Student: One arginine stands out on a helix of this target, a SnoaL-like domain-containing protein from an unclassified Microbispora. How does our minibinder meet it?

Target: MPATPRDLLDRFQQAMLDFSPDSLADLFADEAIYEFVFWTPHRGPSQRYDGREEIRAGFRAAWGSVSKSPLTGFREVCVHETADAEVIISEGEMNAVNHATGRPFTSRFVLVLRARDGRIVHLRDYSDVLRTAAGLGRLTQLFDQVHAESAL

Starting binder: MRLSVEELARRRLEIIDAAAEAEGVDPDELRELVRDQARAILASDDDDDDDDDERAAAAFHRAIENILYNWYFQNGNPGLMRLLEELRRLR

This is the structural model for those sequences.
Amino acid sequence: MPATPRDLLDRFQQAMLDFSPDSLADLFADEAIYEFVFWTPHRGPSQRYDGREEIRAGFRAAWGSVSKSPLTGFREVCVHETADAEVIISEGEMNAVNHATGRPFTSRFVLVLRARDGRIVHLRDYSDVLRTAAGLGRLTQLFDQVHAESAL
Amino acid sequence: MRLSVEELARRRLEIIDAAAEAEGVDPDELRELVRDQARAILASDDDDDDDDDERAAAAFHRAIENILYNWYFQNGNPGLMRLLEELRRLR
Repeated sequence: MPATPRDLLDRFQQAMLDFSPDSLADLFADEAIYEFVFWTPHRGPSQRYDGREEIRAGFRAAWGSVSKSPLTGFREVCVHETADAEVIISEGEMNAVNHATGRPFTSRFVLVLRARDGRIVHLRDYSDVLRTAAGLGRLTQLFDQVHAESAL
Repeated sequence: MRLSVEELARRRLEIIDAAAEAEGVDPDELRELVRDQARAILASDDDDDDDDDERAAAAFHRAIENILYNWYFQNGNPGLMRLLEELRRLR
């Protein structure tokens, strides 16, 4: 039986916890779209990956400079079914640790996930950039990036 | 003043190698990450209106930009922001 949208969401969260670009990418259809709606740490000024292999390469590169994932878990995940059986909306709390300071922090997210034939075909990732940057101690870097994009 | 195709390619590789040194990563590994992402960008592009060499160079540039942008955020190394600004000025 094909994976449901809820099954794919659960596996997506586990792939993020496993810090595994391959496990993550394999959930997506060949021509799937991953959108970073607010912030694009994986795409520079671009806000999306087009296709499974771009998703794989993008996360492989993004996680390649980091020896240890900051992500430790998810809490209070609510899944909302929609009138379109292919589409679910998930919201919740991301739990993480700043490894430089040892301090835990939280952020929040909304995901709009469309599944078809047991694969994710479109994911819109509305992660909270500000809380995430603050928790990681990267507000300066975030603002530098915003300023550099405005100067272009 | 415009750089030649060969000079642009050389300057991009120098930026990759400098980023790898700044992060303590094997430069051959970073080059391969960039090539993998650039190939994926090209594979997702179904529009062949552009010159193939121009498309490949643009994909390579975007891959470097994406990686430096992300790594600067993740690791906070100010040298990466300087390299990103240098990359964005190449023409």

Tutor: That is the target's Arg138, which hydrogen-bonds to the backbone of binder Phe73, Gln74 and Asn75. Every structure and outcome we discuss is a computed prediction, not an assay result. Each round mutates the incumbent, the best binder so far.

Student: What comes of lysine in place of Glu65 and phenylalanine in place of Asn75?

Tutor: It scores far below the start. Position 65 leaves target Pro45, and Phe75 trades hydrogen bonds with target Ser65 and Arg138 for contact with neighbouring Val66 and Ser67. The binder also shifts.

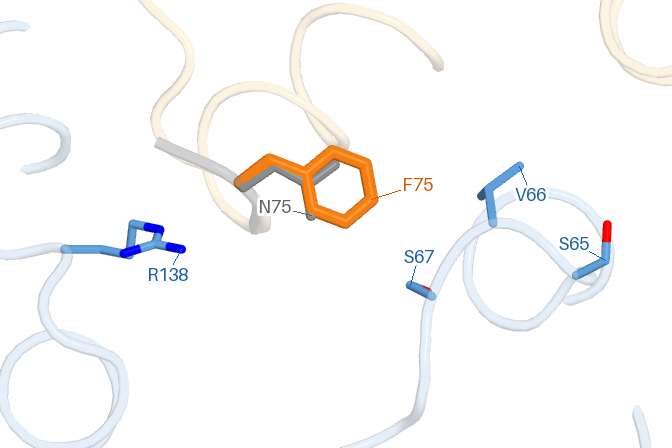
Phenylalanine (orange) in place of Asn75 (gray), with target Ser65, Val66, Ser67 and Arg138 (blue). Each close-up shows one of several predicted models, with close polar atoms joined by dashes; the text counts only contacts that most of the models share.

Student: And alanine in place of Gln37, arginine of Ala40, glycine of Tyr72 and histidine of Gly76?

Tutor: Far below the incumbent, with no reliable placement. Glycine removes the ring that lies against target Gln141, Asp144 and Gln145, and may loosen the helix.

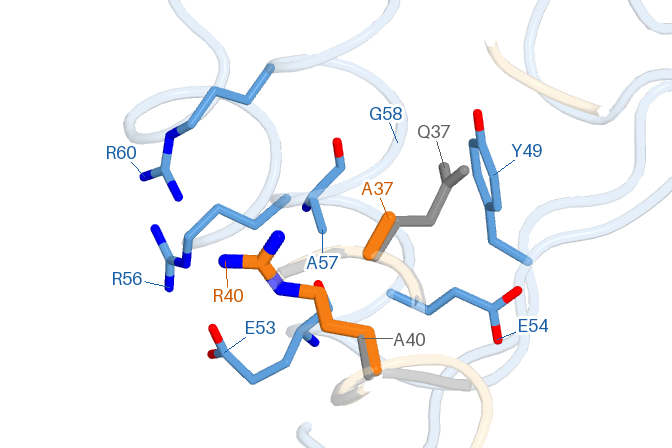
Arginine in place of Ala40 and alanine of Gln37, overlaid on the earlier pose by target Tyr49, Glu53 and Glu54.

Student: Valine in place of Leu33, glutamate of Asp36, alanine of Gln37 and leucine of Phe73?

Tutor: This scores far below too, and its docking is uncertain. Leucine may fill Phe73's place among target Trp39, Ala133, Leu136 and Arg138 poorly.

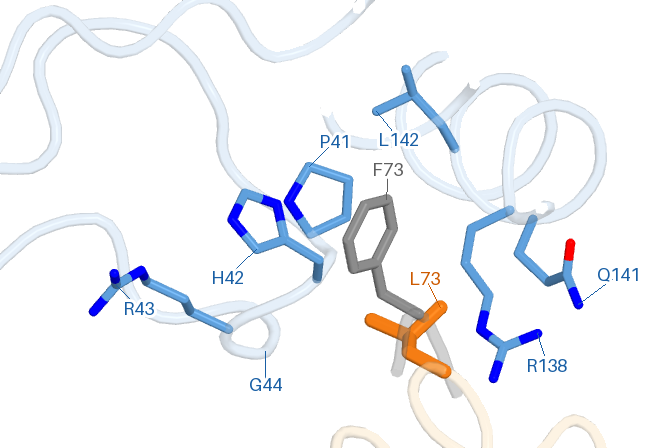
Leucine in place of Phe73, with target Pro41, Arg138 and Leu142.

Student: Asparagine in place of Gln37, leucine of Ala40, arginine of Tyr72 and glutamate of Arg88?

Tutor: Again far below. Tyr72 hydrogen-bonds to target Asp144, and arginine could pair with that acid, but no trustworthy complex emerges to show it.

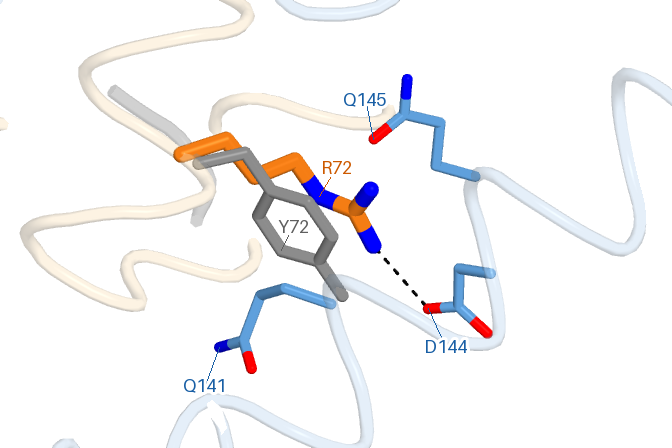
Arginine in place of Tyr72, with target Gln141, Asp144 and Gln145.

Student: What about phenylalanine in place of Leu33 and asparagine of Arg88?

Tutor: The pair scores far below the incumbent, leaving the binding mode unresolved. Leu33 rests on target Arg60 and Ala61, where a ring may be too bulky, and asparagine may not reach Arg88's partner, target Leu152.

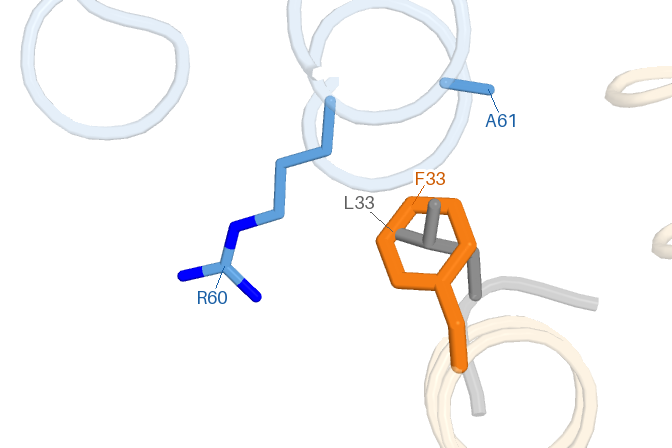
Phenylalanine in place of Leu33, with target Arg60 and Ala61.

Student: Valine in place of Ala40, phenylalanine of both Ile67 and Tyr69, and histidine of Tyr72?

Tutor: It falls far below, without a dependable structure. Both tyrosine hydroxyls go, perhaps costing hydrogen bonds to target Glu149 and Asp144.

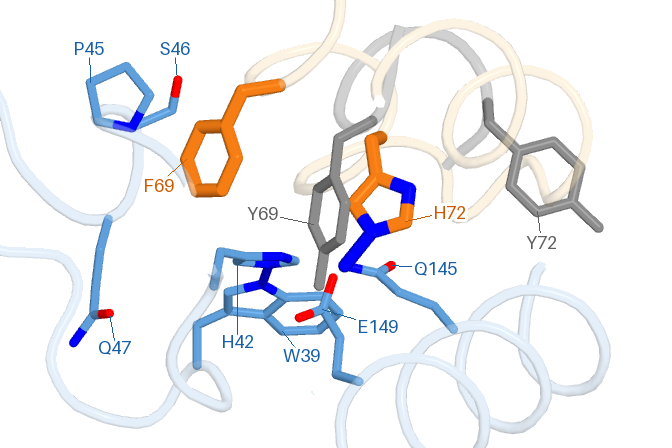
Phenylalanine in place of Tyr69 and histidine of Tyr72, with target His42, Gln145 and Glu149.

Student: Phenylalanine in place of Gln37 and tryptophan of Tyr69?

Tutor: This scores far above the start and becomes the incumbent. Phe37 settles on target Tyr49, Ala57 and Gly58, which glutamine only grazes. Trp69 gives up hydrogen bonds to target Gln145 and Glu149 but adds contact with target His42 and Leu142. Better nonpolar burial may explain the gain, though the two shares cannot be separated.

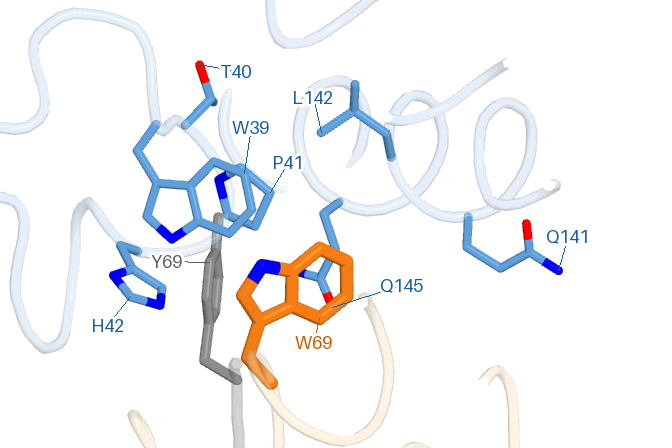
Tryptophan in place of Tyr69, with target Pro41, His42, Leu142 and Gln145.

Student: Glutamate in place of both Asp36 and Phe37, and tyrosine of both Trp69 and Gln74?

Tutor: Far below the new incumbent. Glu36 gains a salt bridge to target Arg60, and Tyr74 a hydrogen bond to target His42, but these apparently cannot offset replacing both newly added rings.

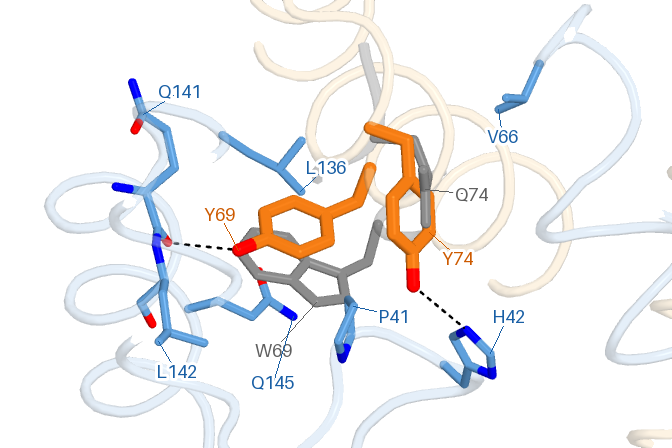
Tyrosine in place of Trp69 and Gln74, with target Pro41, His42, Val66 and Gln141.

Student: Serine in place of Asn66 and alanine of Leu84?

Tutor: That scores above the incumbent, and both carry forward. Asn66 only skims the target around His42, and Leu84 target Gln145. Neither replacement holds a contact, so the interface doesn't explain the gain.

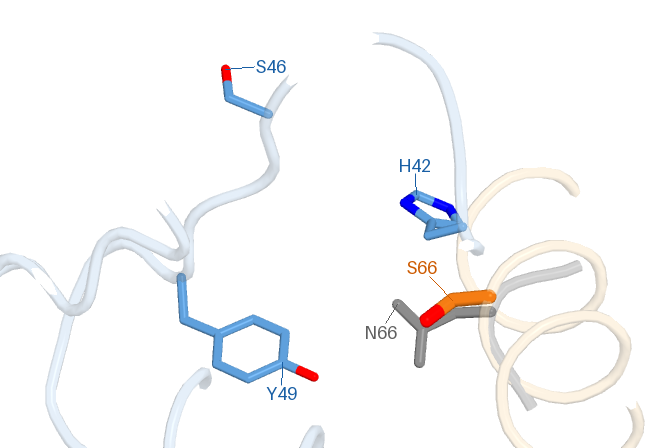
Serine in place of Asn66, with target His42, Ser46 and Tyr49.

Student: Asparagine in place of Ile67 and valine of Trp71?

Tutor: The variant scores far below and cannot be placed with confidence. Ile67 leans on target Ala61, while Trp71 hydrogen-bonds to the backbone of target Ala61 and Ala62. Valine has neither tryptophan's reach nor its ring NH.

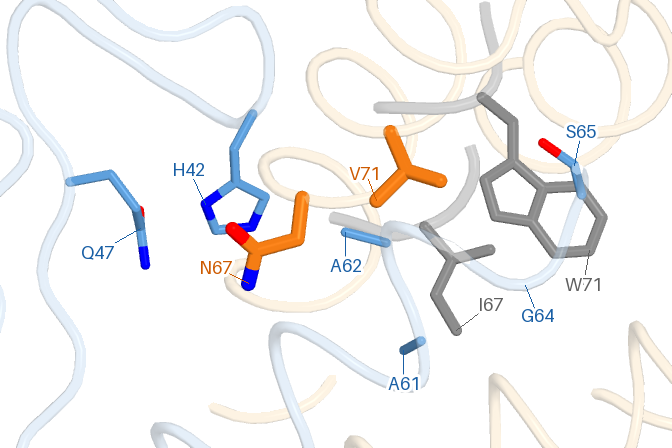
Valine in place of Trp71 and asparagine of Ile67, overlaid on the earlier pose by target Ala61, Ala62 and Ser65.

Student: Arginine in place of Ala40, aspartate of Glu65, glutamate of Arg88 and glutamine of Arg91?

Tutor: Far below, with no convincing complex. Ala40 sits against target Glu54, so arginine's charge looks suitable, but its size may not be.

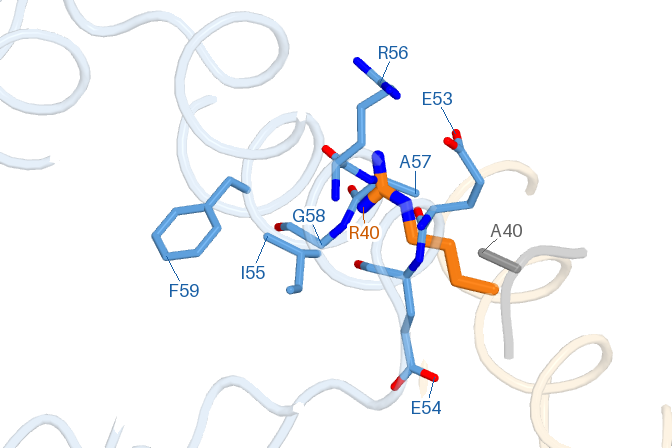
Arginine in place of Ala40, overlaid on the earlier pose by target Glu53, Glu54 and Ala57.

Student: Asparagine in place of Ala40 and glutamate of Arg91?

Tutor: This also lands far below. Asn40 spreads onto target Glu53 and Ala57, the binder moves, and its Ile41 loses target Glu54. Position 91 holds no contact either way, which suggests crowding at 40.

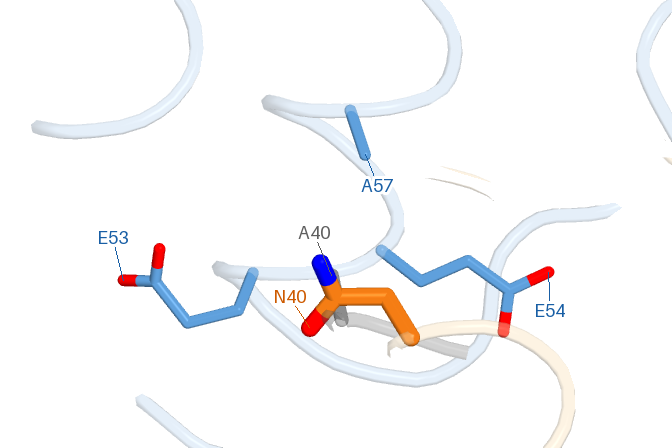
Asparagine in place of Ala40, with target Glu53, Glu54 and Ala57.

Student: Glycine in place of Glu23 and leucine of Ala40?

Tutor: They score far below the incumbent. Gly23 loses target Ser65. Leu40 meets target Glu53, while binder Ile41 and Ser44 let go of target Glu54, as though extra bulk props the helix away.

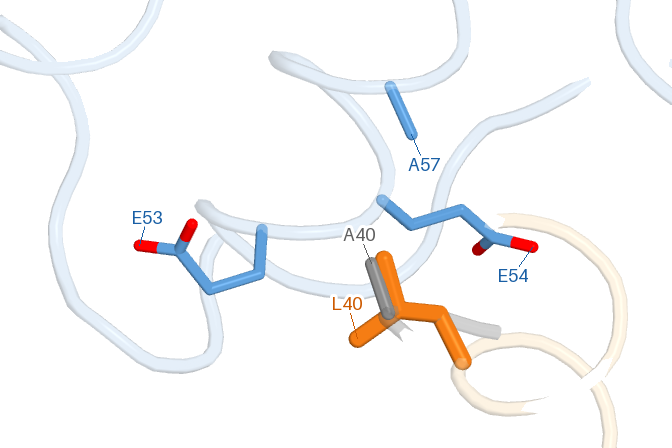
Leucine in place of Ala40, with target Glu53, Glu54 and Ala57.

Student: Isoleucine in place of Leu33, alanine of both Phe37 and Ser66, and lysine of Arg88?

Tutor: Far below. Ala37 merely brushes target Ala57, giving up the ring's patch, and Ile33 loses target Arg60. Either could contribute.

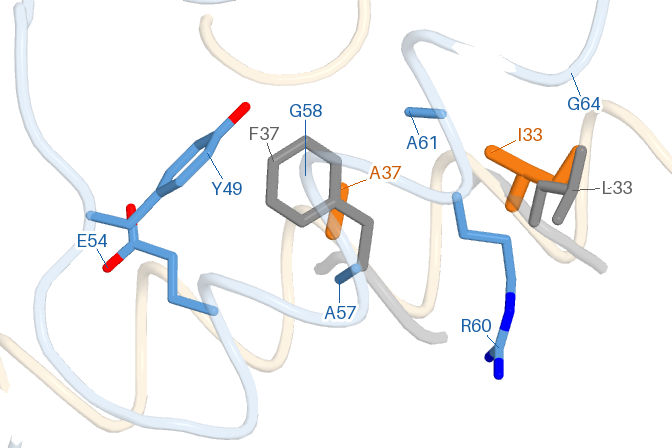
Alanine in place of Phe37 and isoleucine of Leu33, with target Tyr49, Ala57, Arg60 and Ala61.

Student: Glutamate in place of Asp36 and tyrosine of Phe73?

Tutor: This scores below the incumbent, despite a salt bridge from Glu36 to target Arg60 and a hydrogen bond from Tyr73 to target Ala133's backbone. Burying a hydroxyl may cost more than its bond repays.

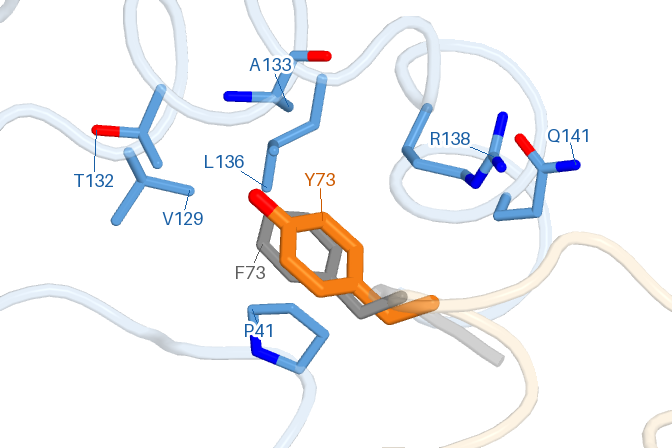
Tyrosine in place of Phe73, with target Ala133, Leu136 and Arg138.

Student: Tryptophan in place of Phe37 and methionine of Ile67?

Tutor: The result scores far below. Trp37 adds a hydrogen bond to target Glu54, but Met67 leaves target Ala61, and binder Trp71 loses its bond to target Ala62. The larger ring may displace its neighbours.

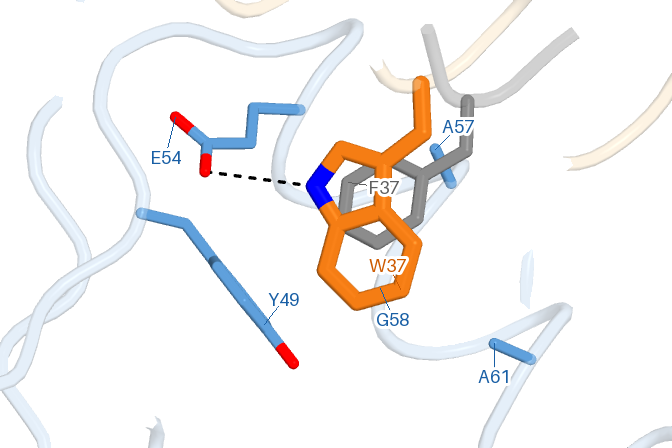
Tryptophan in place of Phe37, with target Tyr49, Glu54 and Ala61.

Student: Alanine in place of Val25 and lysine of Leu33?

Tutor: It scores below the incumbent. Ala25 drops a faint touch on target Gly64 and Ser65. Lys33 keeps target Ala61 but loses neighbouring Arg60, possibly through charge repulsion.

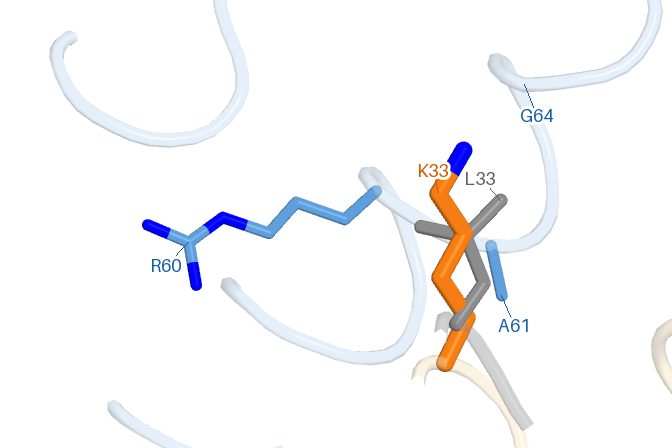
Lysine in place of Leu33, with target Arg60, Ala61 and Gly64.

Student: Isoleucine in place of Ala9, lysine of Glu29, serine of Ile41 and threonine of Ile67?

Tutor: This set scores above the incumbent and replaces it. Ser41 hydrogen-bonds to target Glu54, plausibly suiting an acid better than isoleucine's greasy contact, and Thr67 stays on target Ala61. Ile9 and Lys29 make no lasting target contact, but no mutation can be credited alone.

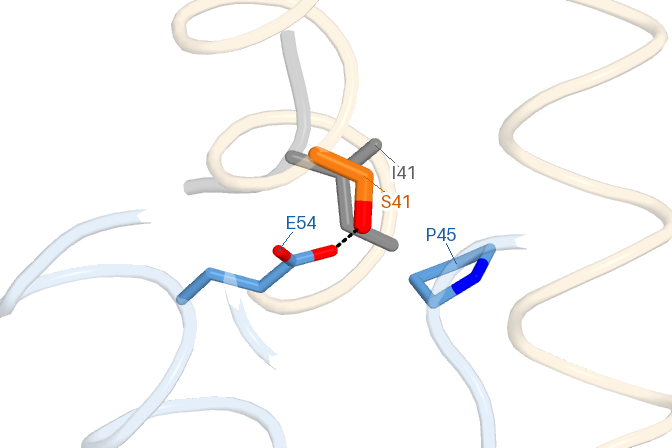
Serine in place of Ile41, with target Pro45 and Glu54.

Student: Which design comes out best?

Tutor: That one, which scores far above the start and has a confidently predicted interface: MRLSVEELIRRRLEIIDAAAEAEGVDPDKLRELVRDFARASLASDDDDDDDDDERAAAAFHRAIESTLWNWYFQNGNPGLMRLAEELRRLR

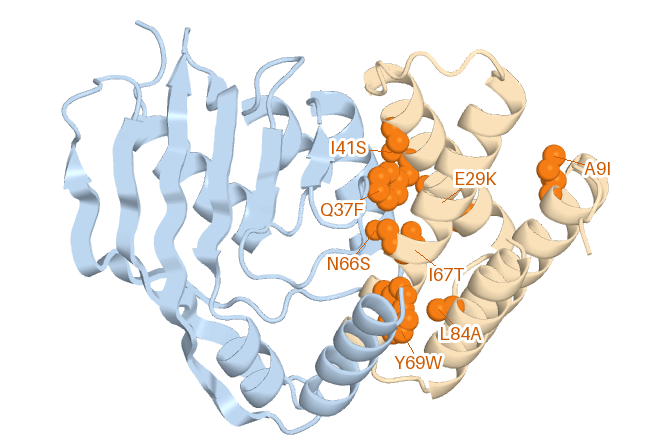
The final complex, with the target pale blue, the binder pale orange and side chains changed from the start as orange spheres.

Student: So what does this target want?

Tutor: The predictions favor an aromatic core in the binder: Phe37 on target Tyr49, Ala57 and Gly58; Trp69 and Tyr72 along the target helix bearing Asp144; Trp71 bonded to the backbone of target Ala61 and Ala62; and Phe73 against target Ala133 and Leu136. Around it, they favor Leu33, a tiny Ala40, small polar Ser41 and Thr67, and Gln74 and Asn75 with their backbone holding target Arg138.

They disfavor variants with more bulk at 40, a ring or charge at 33, or replacements for Phe37, Trp71, Tyr72 or Phe73, although those mutations always come with others. An added salt bridge or hydrogen bond does not ensure better predicted binding, especially when existing packing is lost.